Fitting a nanobody to a helical, homeodomain-like target

A helical surface that mixes charged side chains with nonpolar ones poses a chemical problem: a binder must cover the greasy parts without burying charges that have no partner. Here the target is a homeodomain-like domain-containing protein from Amnibacterium, and the binder is a nanobody.

Target sequence: MSEGTERKRFERGVEALRQIPDPLRRLDAVRAAREELESLEAEAVRSARSEGATWKAIGALYGLSKQGAQQRFRASGVVREDG

Starting nanobody: QVQLVESGGGLVQPGGSLRLSCAASGSTFVLTVRGWYRQAPGKQRELVAHISRSGRTYYADSVKGRFTISRDNAKNTVYLQMNSLKPEDTAVYYCNELNALFAAAGLVGPEFVDSWGQGTQVTVSS

Predicted structure:
Amino acid sequence: MSEGTERKRFERGVEALRQIPDPLRRLDAVRAAREELESLEAEAVRSARSEGATWKAIGALYGLSKQGAQQRFRASGVVREDG
Amino acid sequence: QVQLVESGGGLVQPGGSLRLSCAASGSTFVLTVRGWYRQAPGKQRELVAHISRSGRTYYADSVKGRFTISRDNAKNTVYLQMNSLKPEDTAVYYCNELNALFAAAGLVGPEFVDSWGQGTQVTVSS
């Protein structure tokens, strides 16, 4: 089912975070939400690579060189590699 | 149009254990927590536990230390291991999907849940 429904769920979720009254609780909730998005980003990079996307092409999405993209997703996107 | 199917409920003596499973098919929203709510006779449906795609967990105080939620993303299945069961754990257990951003915001009431399973009965009785 549809991209429109998914967009609405995302938008409603963001609004719920905005409305948390306590700033520290709001920050913690936003931090948690950001971790979920980082997981999705890493999955998308892996999928693109498996389908043949070059590091140059991935880097272009972020304004990074080939080497910059490799560094970003080898080091930062894989916190789980440290664990 | 996700479909959620629970299994593993039953009758067990106090102190016993059960393992619930919830298989999902057709799910398209990737920012969800998957979890379990329960409803005892005459009570409102309440959150028991949930787990995000990245593995972050929450447990209700009444089950913490006794229940463990886990997730197999390859099988699209969530499990609830229930140990040291008590009569007050008797309820229909419903697996579910909830917007992960709602969960992070503390919006965990049943009215926020996107999808429900059909429920499985857990009865703890001597």

All structures and outcomes below are predicted by a model, and none is measured. Numbering runs sequentially along each chain, without an antibody scheme. Substitutions are always in the binder, and the residues they contact are the target's. Each step is compared with the reference, the best design so far, and its substitutions are carried forward only if it improves on that design.

Step 1. In the binder's CDR1 loop, T28 only grazes the target's E6. Does T28I weaken the interaction? Prediction: no, it is essentially unaffected. I28 packs against E6, and binder A105 gains a backbone hydrogen bond to target R25, but neither brings a clear benefit.

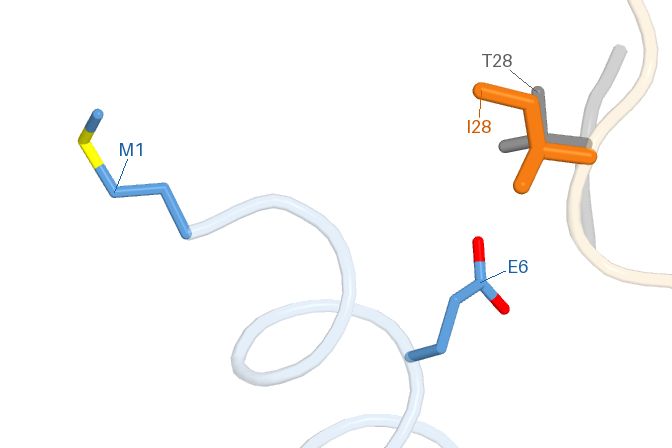
T28I near target M1 and E6, with the old side chain gray, the new one orange and target residues blue. Only one of the repeated predictions is pictured each time, with dashes for its possible hydrogen bonds; the description keeps to bonds found in a majority of the models.

Step 2. F29 in CDR1 rests on E6 and R9, while R56 in CDR2 sits near the like-charged R31. Is F29Y with R56K an upgrade? Prediction: yes, and this becomes the reference. Y29 keeps the same partners. K56 remains near R31 but forms a salt bridge with E35, while binder A104 and A105 lose packing on A29 and I20, respectively. The new charge pair may help, though neither substitution is tested alone.

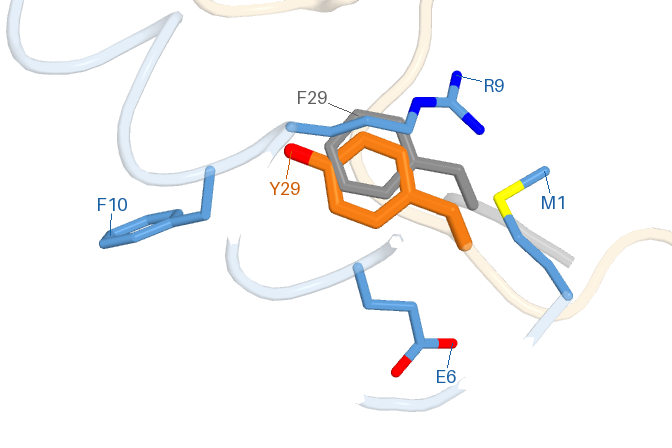
F29Y beside target M1, E6, R9 and F10.

Step 3. A104 in CDR3 hardly reaches L17, A29, A32 and A33. Does A104L strengthen or weaken the complex? Prediction: it strengthens it, giving a new reference. L104 packs on A32 and A33, and binder A105 regains I20. The target's small alanines probably leave a nonpolar space that leucine is long enough to fill.

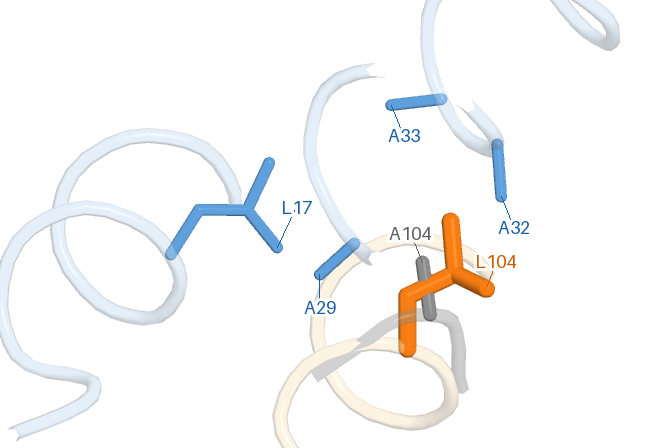
A104L among target L17, A29, A32 and A33.

Step 4. L104 lies on A32 and A33, and its neighbor A105 on A16 and I20. Does L104Y with A105M compromise binding? Prediction: yes, severely. The model cannot place the binder reliably, so no new contacts can be described. Crowding is plausible with two larger side chains, but either could be responsible.

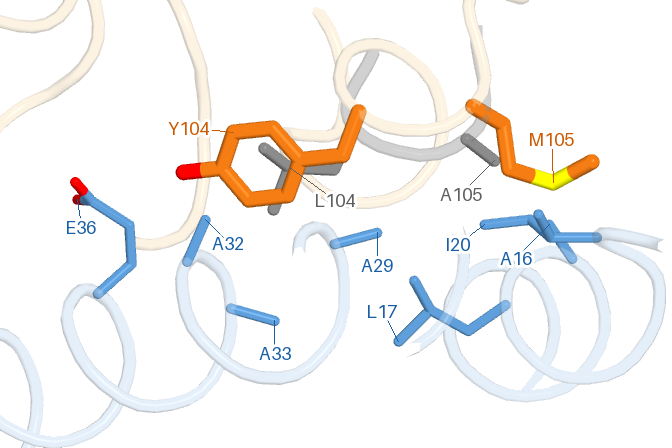
L104Y and A105M with target A16, L17, I20, A32 and A33.

Step 5. S52 in CDR2 hydrogen-bonds to E36, and L101 in CDR3 packs on F10, G13, V14, L17 and A33. With S52H and L101S, does the binder become less sticky? Prediction: yes, much less. H52 leans on E36 without the hydrogen bond, and S101 reaches only G13 and L17. Both the lost bond and the reduced nonpolar cover could contribute.

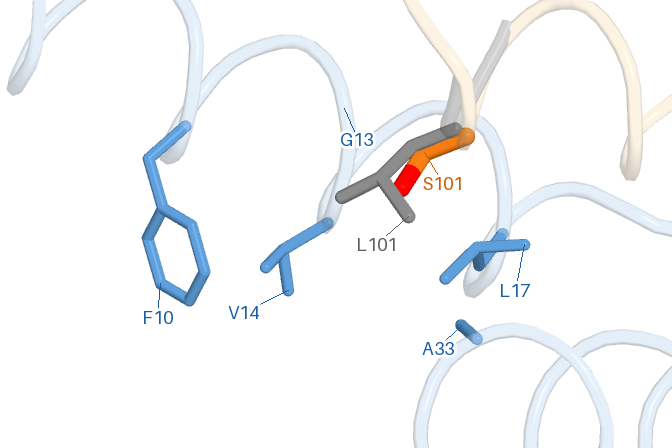
L101S with target F10, G13, V14, L17 and A33.

Step 6. V30 in CDR1 touches L40, and R53 in CDR2 forms a salt bridge with E43. Does V30P with R53Y weaken the interaction? Prediction: no, it barely changes. P30 keeps L40, Y53 lies across S39, L40 and E43, and binder D114 pairs with R9. These contacts may offset the lost salt bridge.

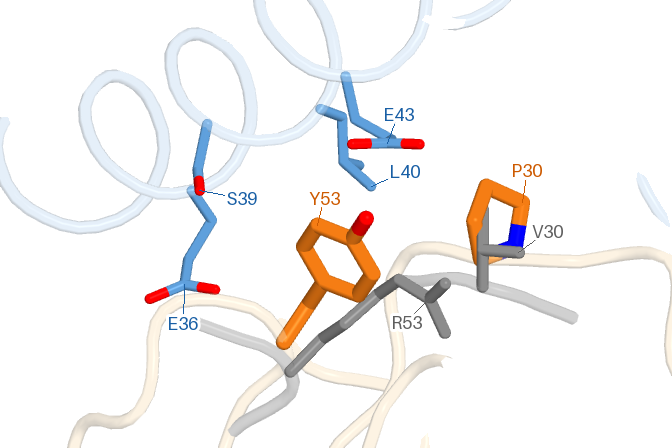
R53Y and V30P near target E36, S39, L40 and E43.

Step 7. Y29 now contacts E6, R9 and F10, and S52 bonds to E36. Is Y29L with S52D an upgrade? Prediction: no, it is a sideways move. L29 touches M1 and R9. D52 puts a negative charge beside E36, and binder S54 and K56 lose their links to E36 and E35. Possibly compensating, binder V30 and L31 gain backbone hydrogen bonds to R9, and L31 packs on E36.

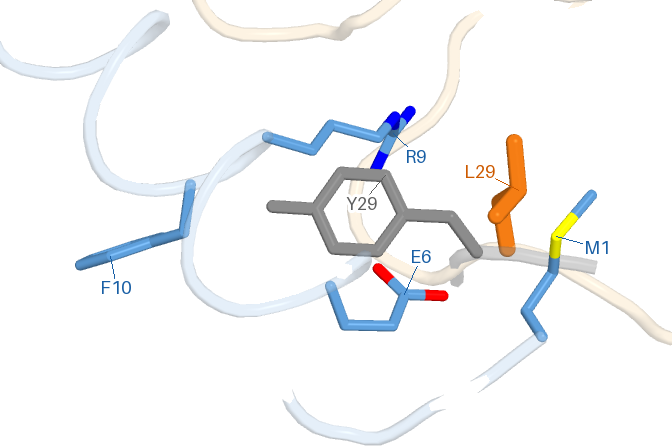
Y29L beside target M1, E6, R9 and F10.

Step 8. The hydroxyl of S52 is hydrogen-bonded to E36. Does S52G strengthen or weaken the complex? Prediction: it weakens it. G52 scarcely touches E36, and the bridge from binder K56 to E35 disappears. These polar links probably matter when nothing makes up for them, though glycine may also loosen the loop.

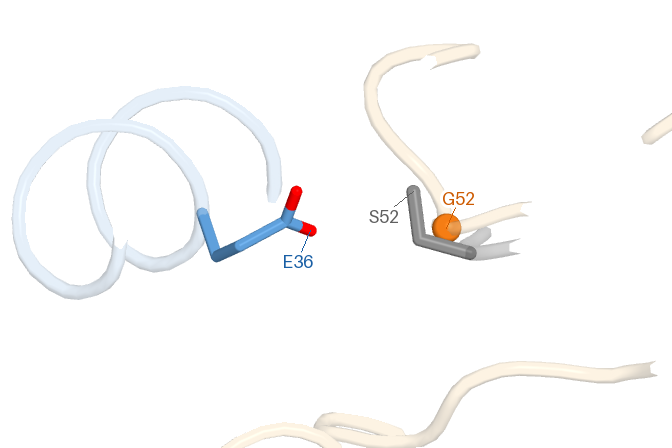
S52G next to target E36.

Step 9. In CDR1, Y29 packs on E6, R9 and F10, and L31 on F10, L37 and L40. Does Y29N with L31M compromise binding? Prediction: no, it roughly matches the reference. N29 keeps E6 and R9, and M31 contacts E36 and L37. Binder L101 loses A33, while N99 and D114 gain contacts with R9. This loop appears to have several comparable ways to sit.

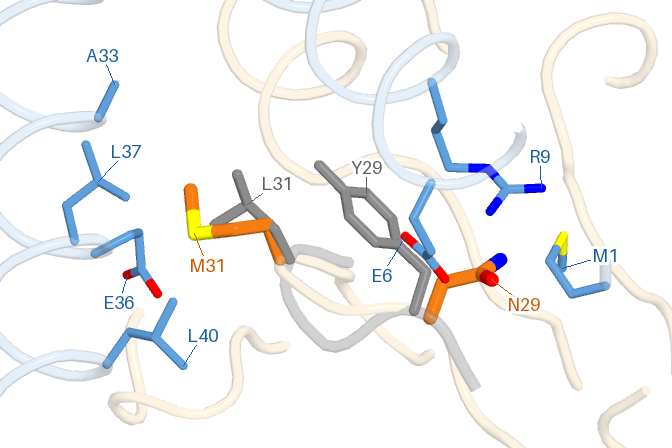
L31M and Y29N near target E6, R9, E36, L37 and L40.

Step 10. In CDR3, F102 covers R12, G13 and A16, and L104 covers A32 and A33. With F102L and L104A, is the binder less sticky? Prediction: yes, it is. L102 loses A16, A104 barely reaches the target, and binder A105 loses I20, although L31 gains E36. Reversing step 3 probably explains at least part of the decline.

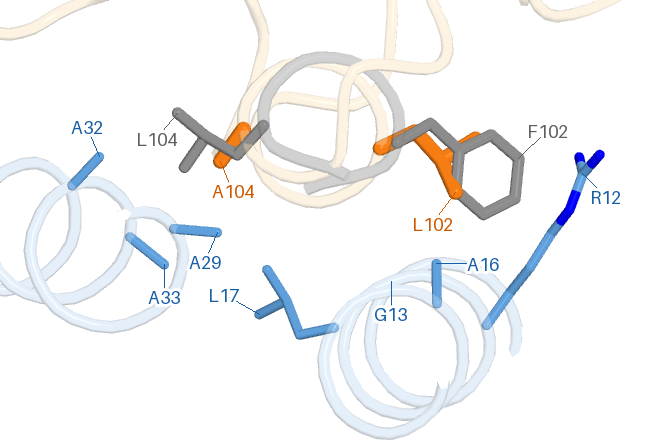
L104A and F102L with target R12, G13, A16, A32 and A33.

Step 11. L104 rests against A32 and A33. Does L104S weaken the interaction? Prediction: yes, it weakens it. Like alanine, S104 only brushes L17, A29, A32 and A33. A short, polar side chain seems to leave this nonpolar patch poorly covered.

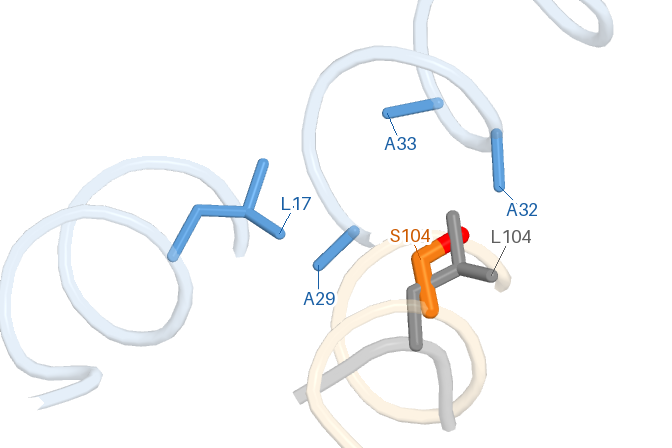
L104S among target L17, A29, A32 and A33.

Step 12. R53 pairs with E43, and F102 lies over R12, G13 and A16. Is R53Q with F102L an upgrade? Prediction: no, the two designs are about level. Q53 hydrogen-bonds to E43 and makes a backbone hydrogen bond with E36, while L102 retains only R12. Unless the effects cancel, neither the charge nor the ring is essential, which points toward position 104 in step 10.

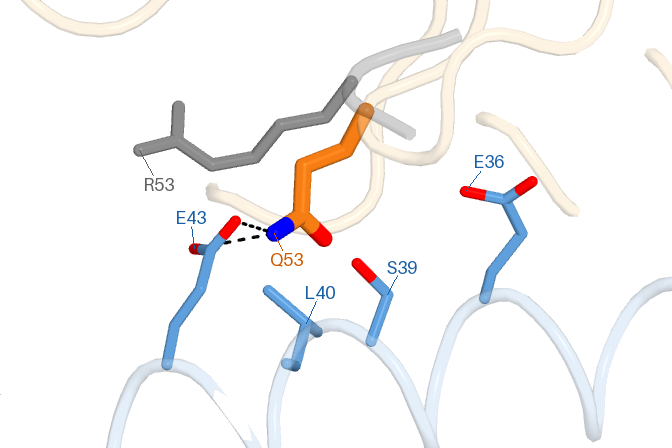
R53Q near target E36, S39, L40 and E43.

Step 13. N99 in CDR3 hydrogen-bonds to the backbone of R9. Does N99T strengthen or weaken the complex? Prediction: it weakens it. T99 still bonds to R9, but the link to its backbone is gone. Asparagine's longer reach may suit that fixed backbone partner better.

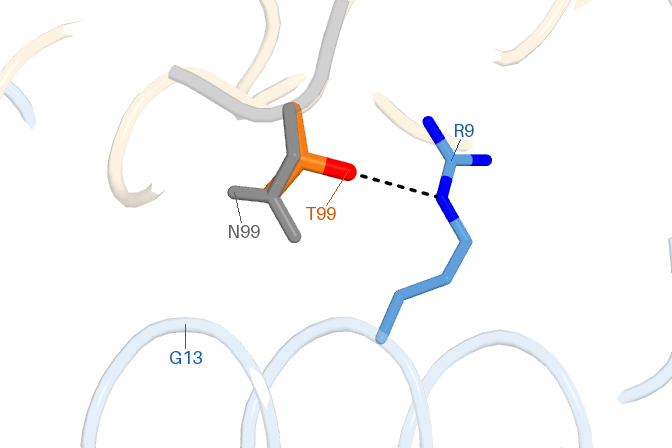
N99T beside target R9 and G13.

Step 14. S52 bonds to E36, and L104 packs on A32 and A33. Does S52G with L104R compromise binding? Prediction: yes, by a wide margin. G52 nearly loses E36, while R104 keeps both alanines and forms a salt bridge with E36. Binder L31 and R53 also gain E36 contacts, but A105 loses I20. The drop exceeds that of S52G alone, suggesting that arginine's charge or length fits poorly here despite its new partner.

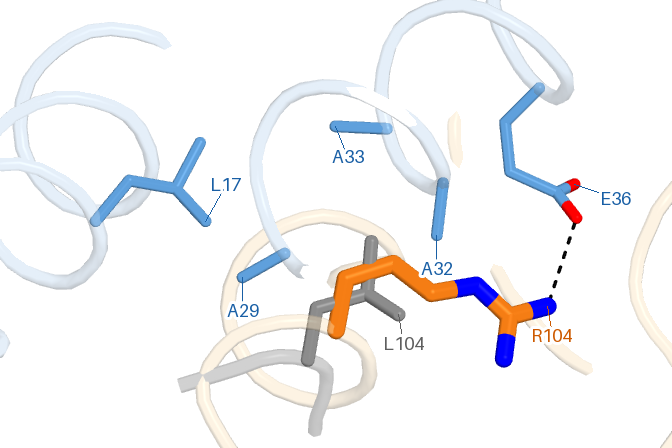
L104R with target L17, A29, A32, A33 and E36.

Step 15. Y29 sits against E6, R9 and F10. With Y29W, does the binder become less sticky? Prediction: no, it is about equally sticky. W29 keeps all three and adds M1. Extra contact with the probably mobile end of the target chain seems to be worth little.

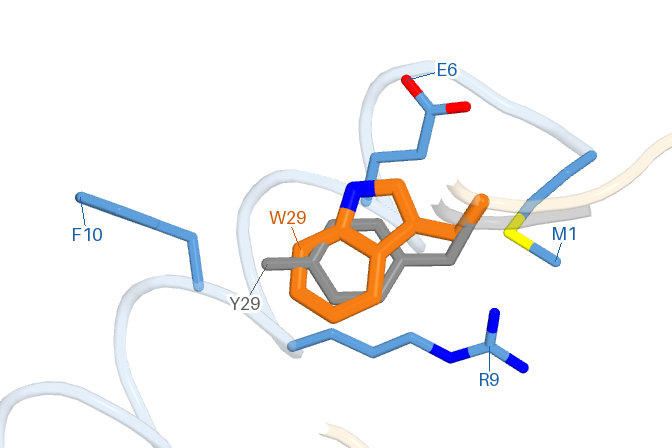
Y29W beside target M1, E6, R9 and F10.

Step 16. S54 in CDR2 hydrogen-bonds to E36, and L101 contacts F10, G13, V14, L17 and A33. Does S54H with L101Q weaken the interaction? Prediction: yes, greatly. H54 preserves the hydrogen bond and packs on E36 and S39, whereas Q101 loses V14 and A33. A polar amide in a greasy pocket is the likelier cause, although histidine may share the blame.

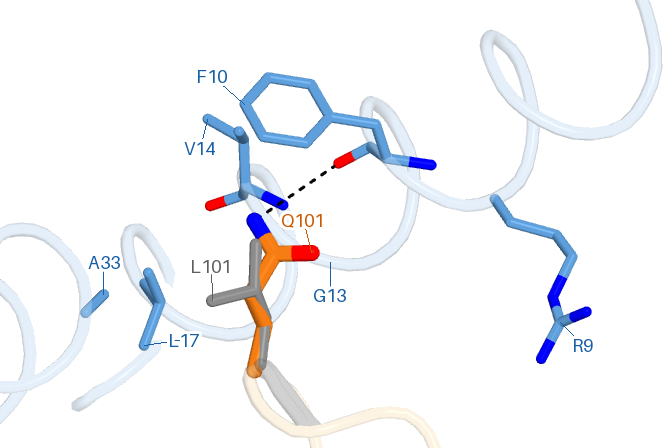
L101Q with target R9, F10, G13, V14, L17 and A33.

Step 17. In CDR3, A100 has no lasting target contact, and L101 sits among F10, G13, V14, L17 and A33. Is A100L with L101F an upgrade? Prediction: yes, and it becomes the reference. L100 packs on E36, F101 keeps all the pocket contacts, and binder Y29 gains a hydrogen bond to the backbone of F10. The ring may fill the space over G13 more fully, but L100 could equally contribute.

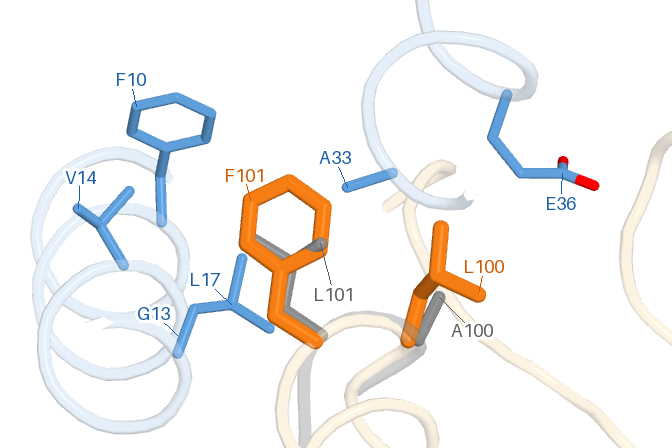
L101F and A100L with target F10, G13, V14, L17, A33 and E36.

Step 18. N99 bonds to the backbone of R9, and L107, also in CDR3, just grazes A16. Does N99Y with L107S strengthen or weaken the complex? Prediction: it weakens it. Y99 trades the hydrogen bond for packing on R9, F10 and G13, and S107 makes no stable contact. Binder A105 gains L17, but Y29 loses its bond to F10, and L31 its packing there. The result echoes N99T, though L107S is not excluded as a cause.

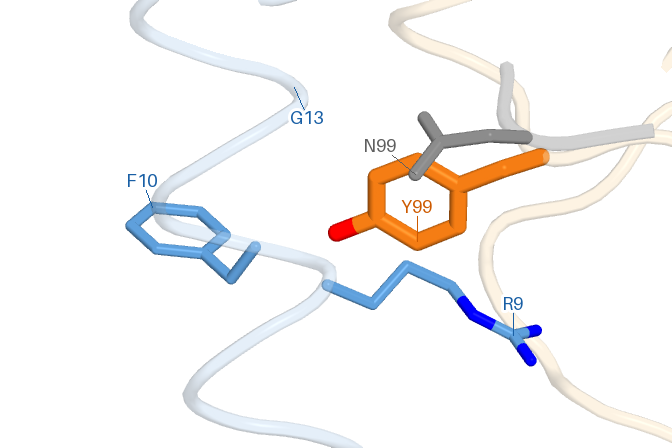
N99Y beside target R9, F10 and G13.

Step 19. F101 occupies the pocket of F10, G13, V14, L17 and A33. Does F101T compromise binding? Prediction: yes, it does. T101 hydrogen-bonds to the backbone of G13 but packs only on G13 and L17, and binder Y29 loses its bond to F10. A new hydrogen bond apparently cannot replace the lost nonpolar contact.

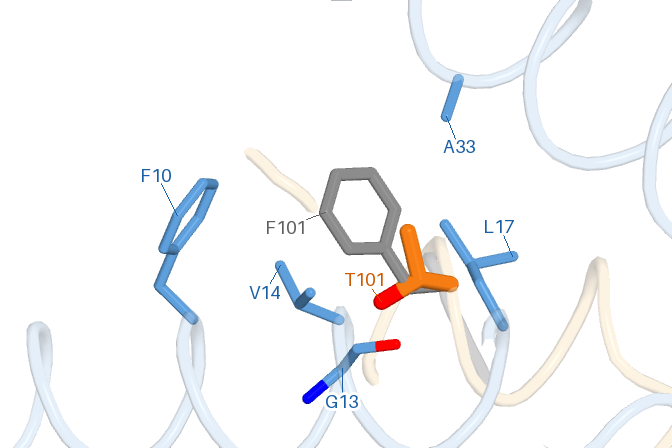
F101T with target F10, G13, V14, L17 and A33.

The best design overall comes from step 17 and carries F29Y, R56K, A100L, L101F and A104L. It is predicted to bind far better than the starting nanobody, with a confidently modelled interface.

Final nanobody: QVQLVESGGGLVQPGGSLRLSCAASGSTYVLTVRGWYRQAPGKQRELVAHISRSGKTYYADSVKGRFTISRDNAKNTVYLQMNSLKPEDTAVYYCNELNLFFALAGLVGPEFVDSWGQGTQVTVSS

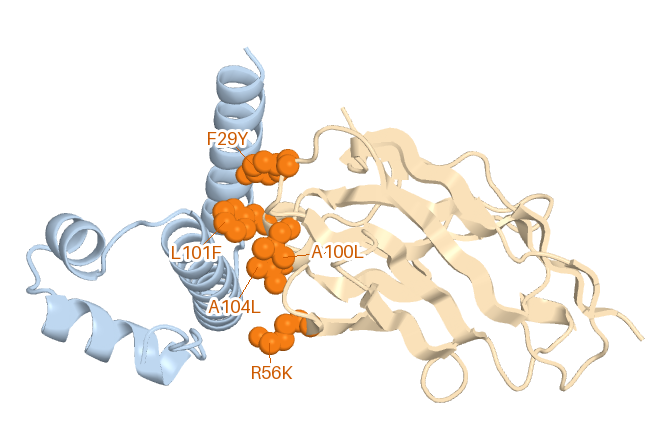
The final complex, with the target pale blue, the binder pale orange and the changed side chains as orange spheres.

The predictions favor a nonpolar CDR3 core. Binder position 101 wants phenylalanine or leucine against target F10, G13, V14, L17 and A33, and position 104 wants leucine over A32 and A33. Beside them, L100 covers target E36, F102 lies on R12, G13 and A16, and A105 meets A16 and I20.

Around that core, the predictions favor asparagine at binder position 99 for the backbone of R9, and serine over glycine at 52 for E36. Binder S54, K56 and D114 add polar links to target E36, E35 and R9, though their separate value is untested. Binder positions 28 to 31 and 53 appear more tolerant.

The changes to avoid, by these predictions, are polar residues at 101, short or positively charged ones at 104, and enlarging 104 and 105 together. On this target, a new hydrogen bond or salt bridge is not expected to make up for a poorly fitting core.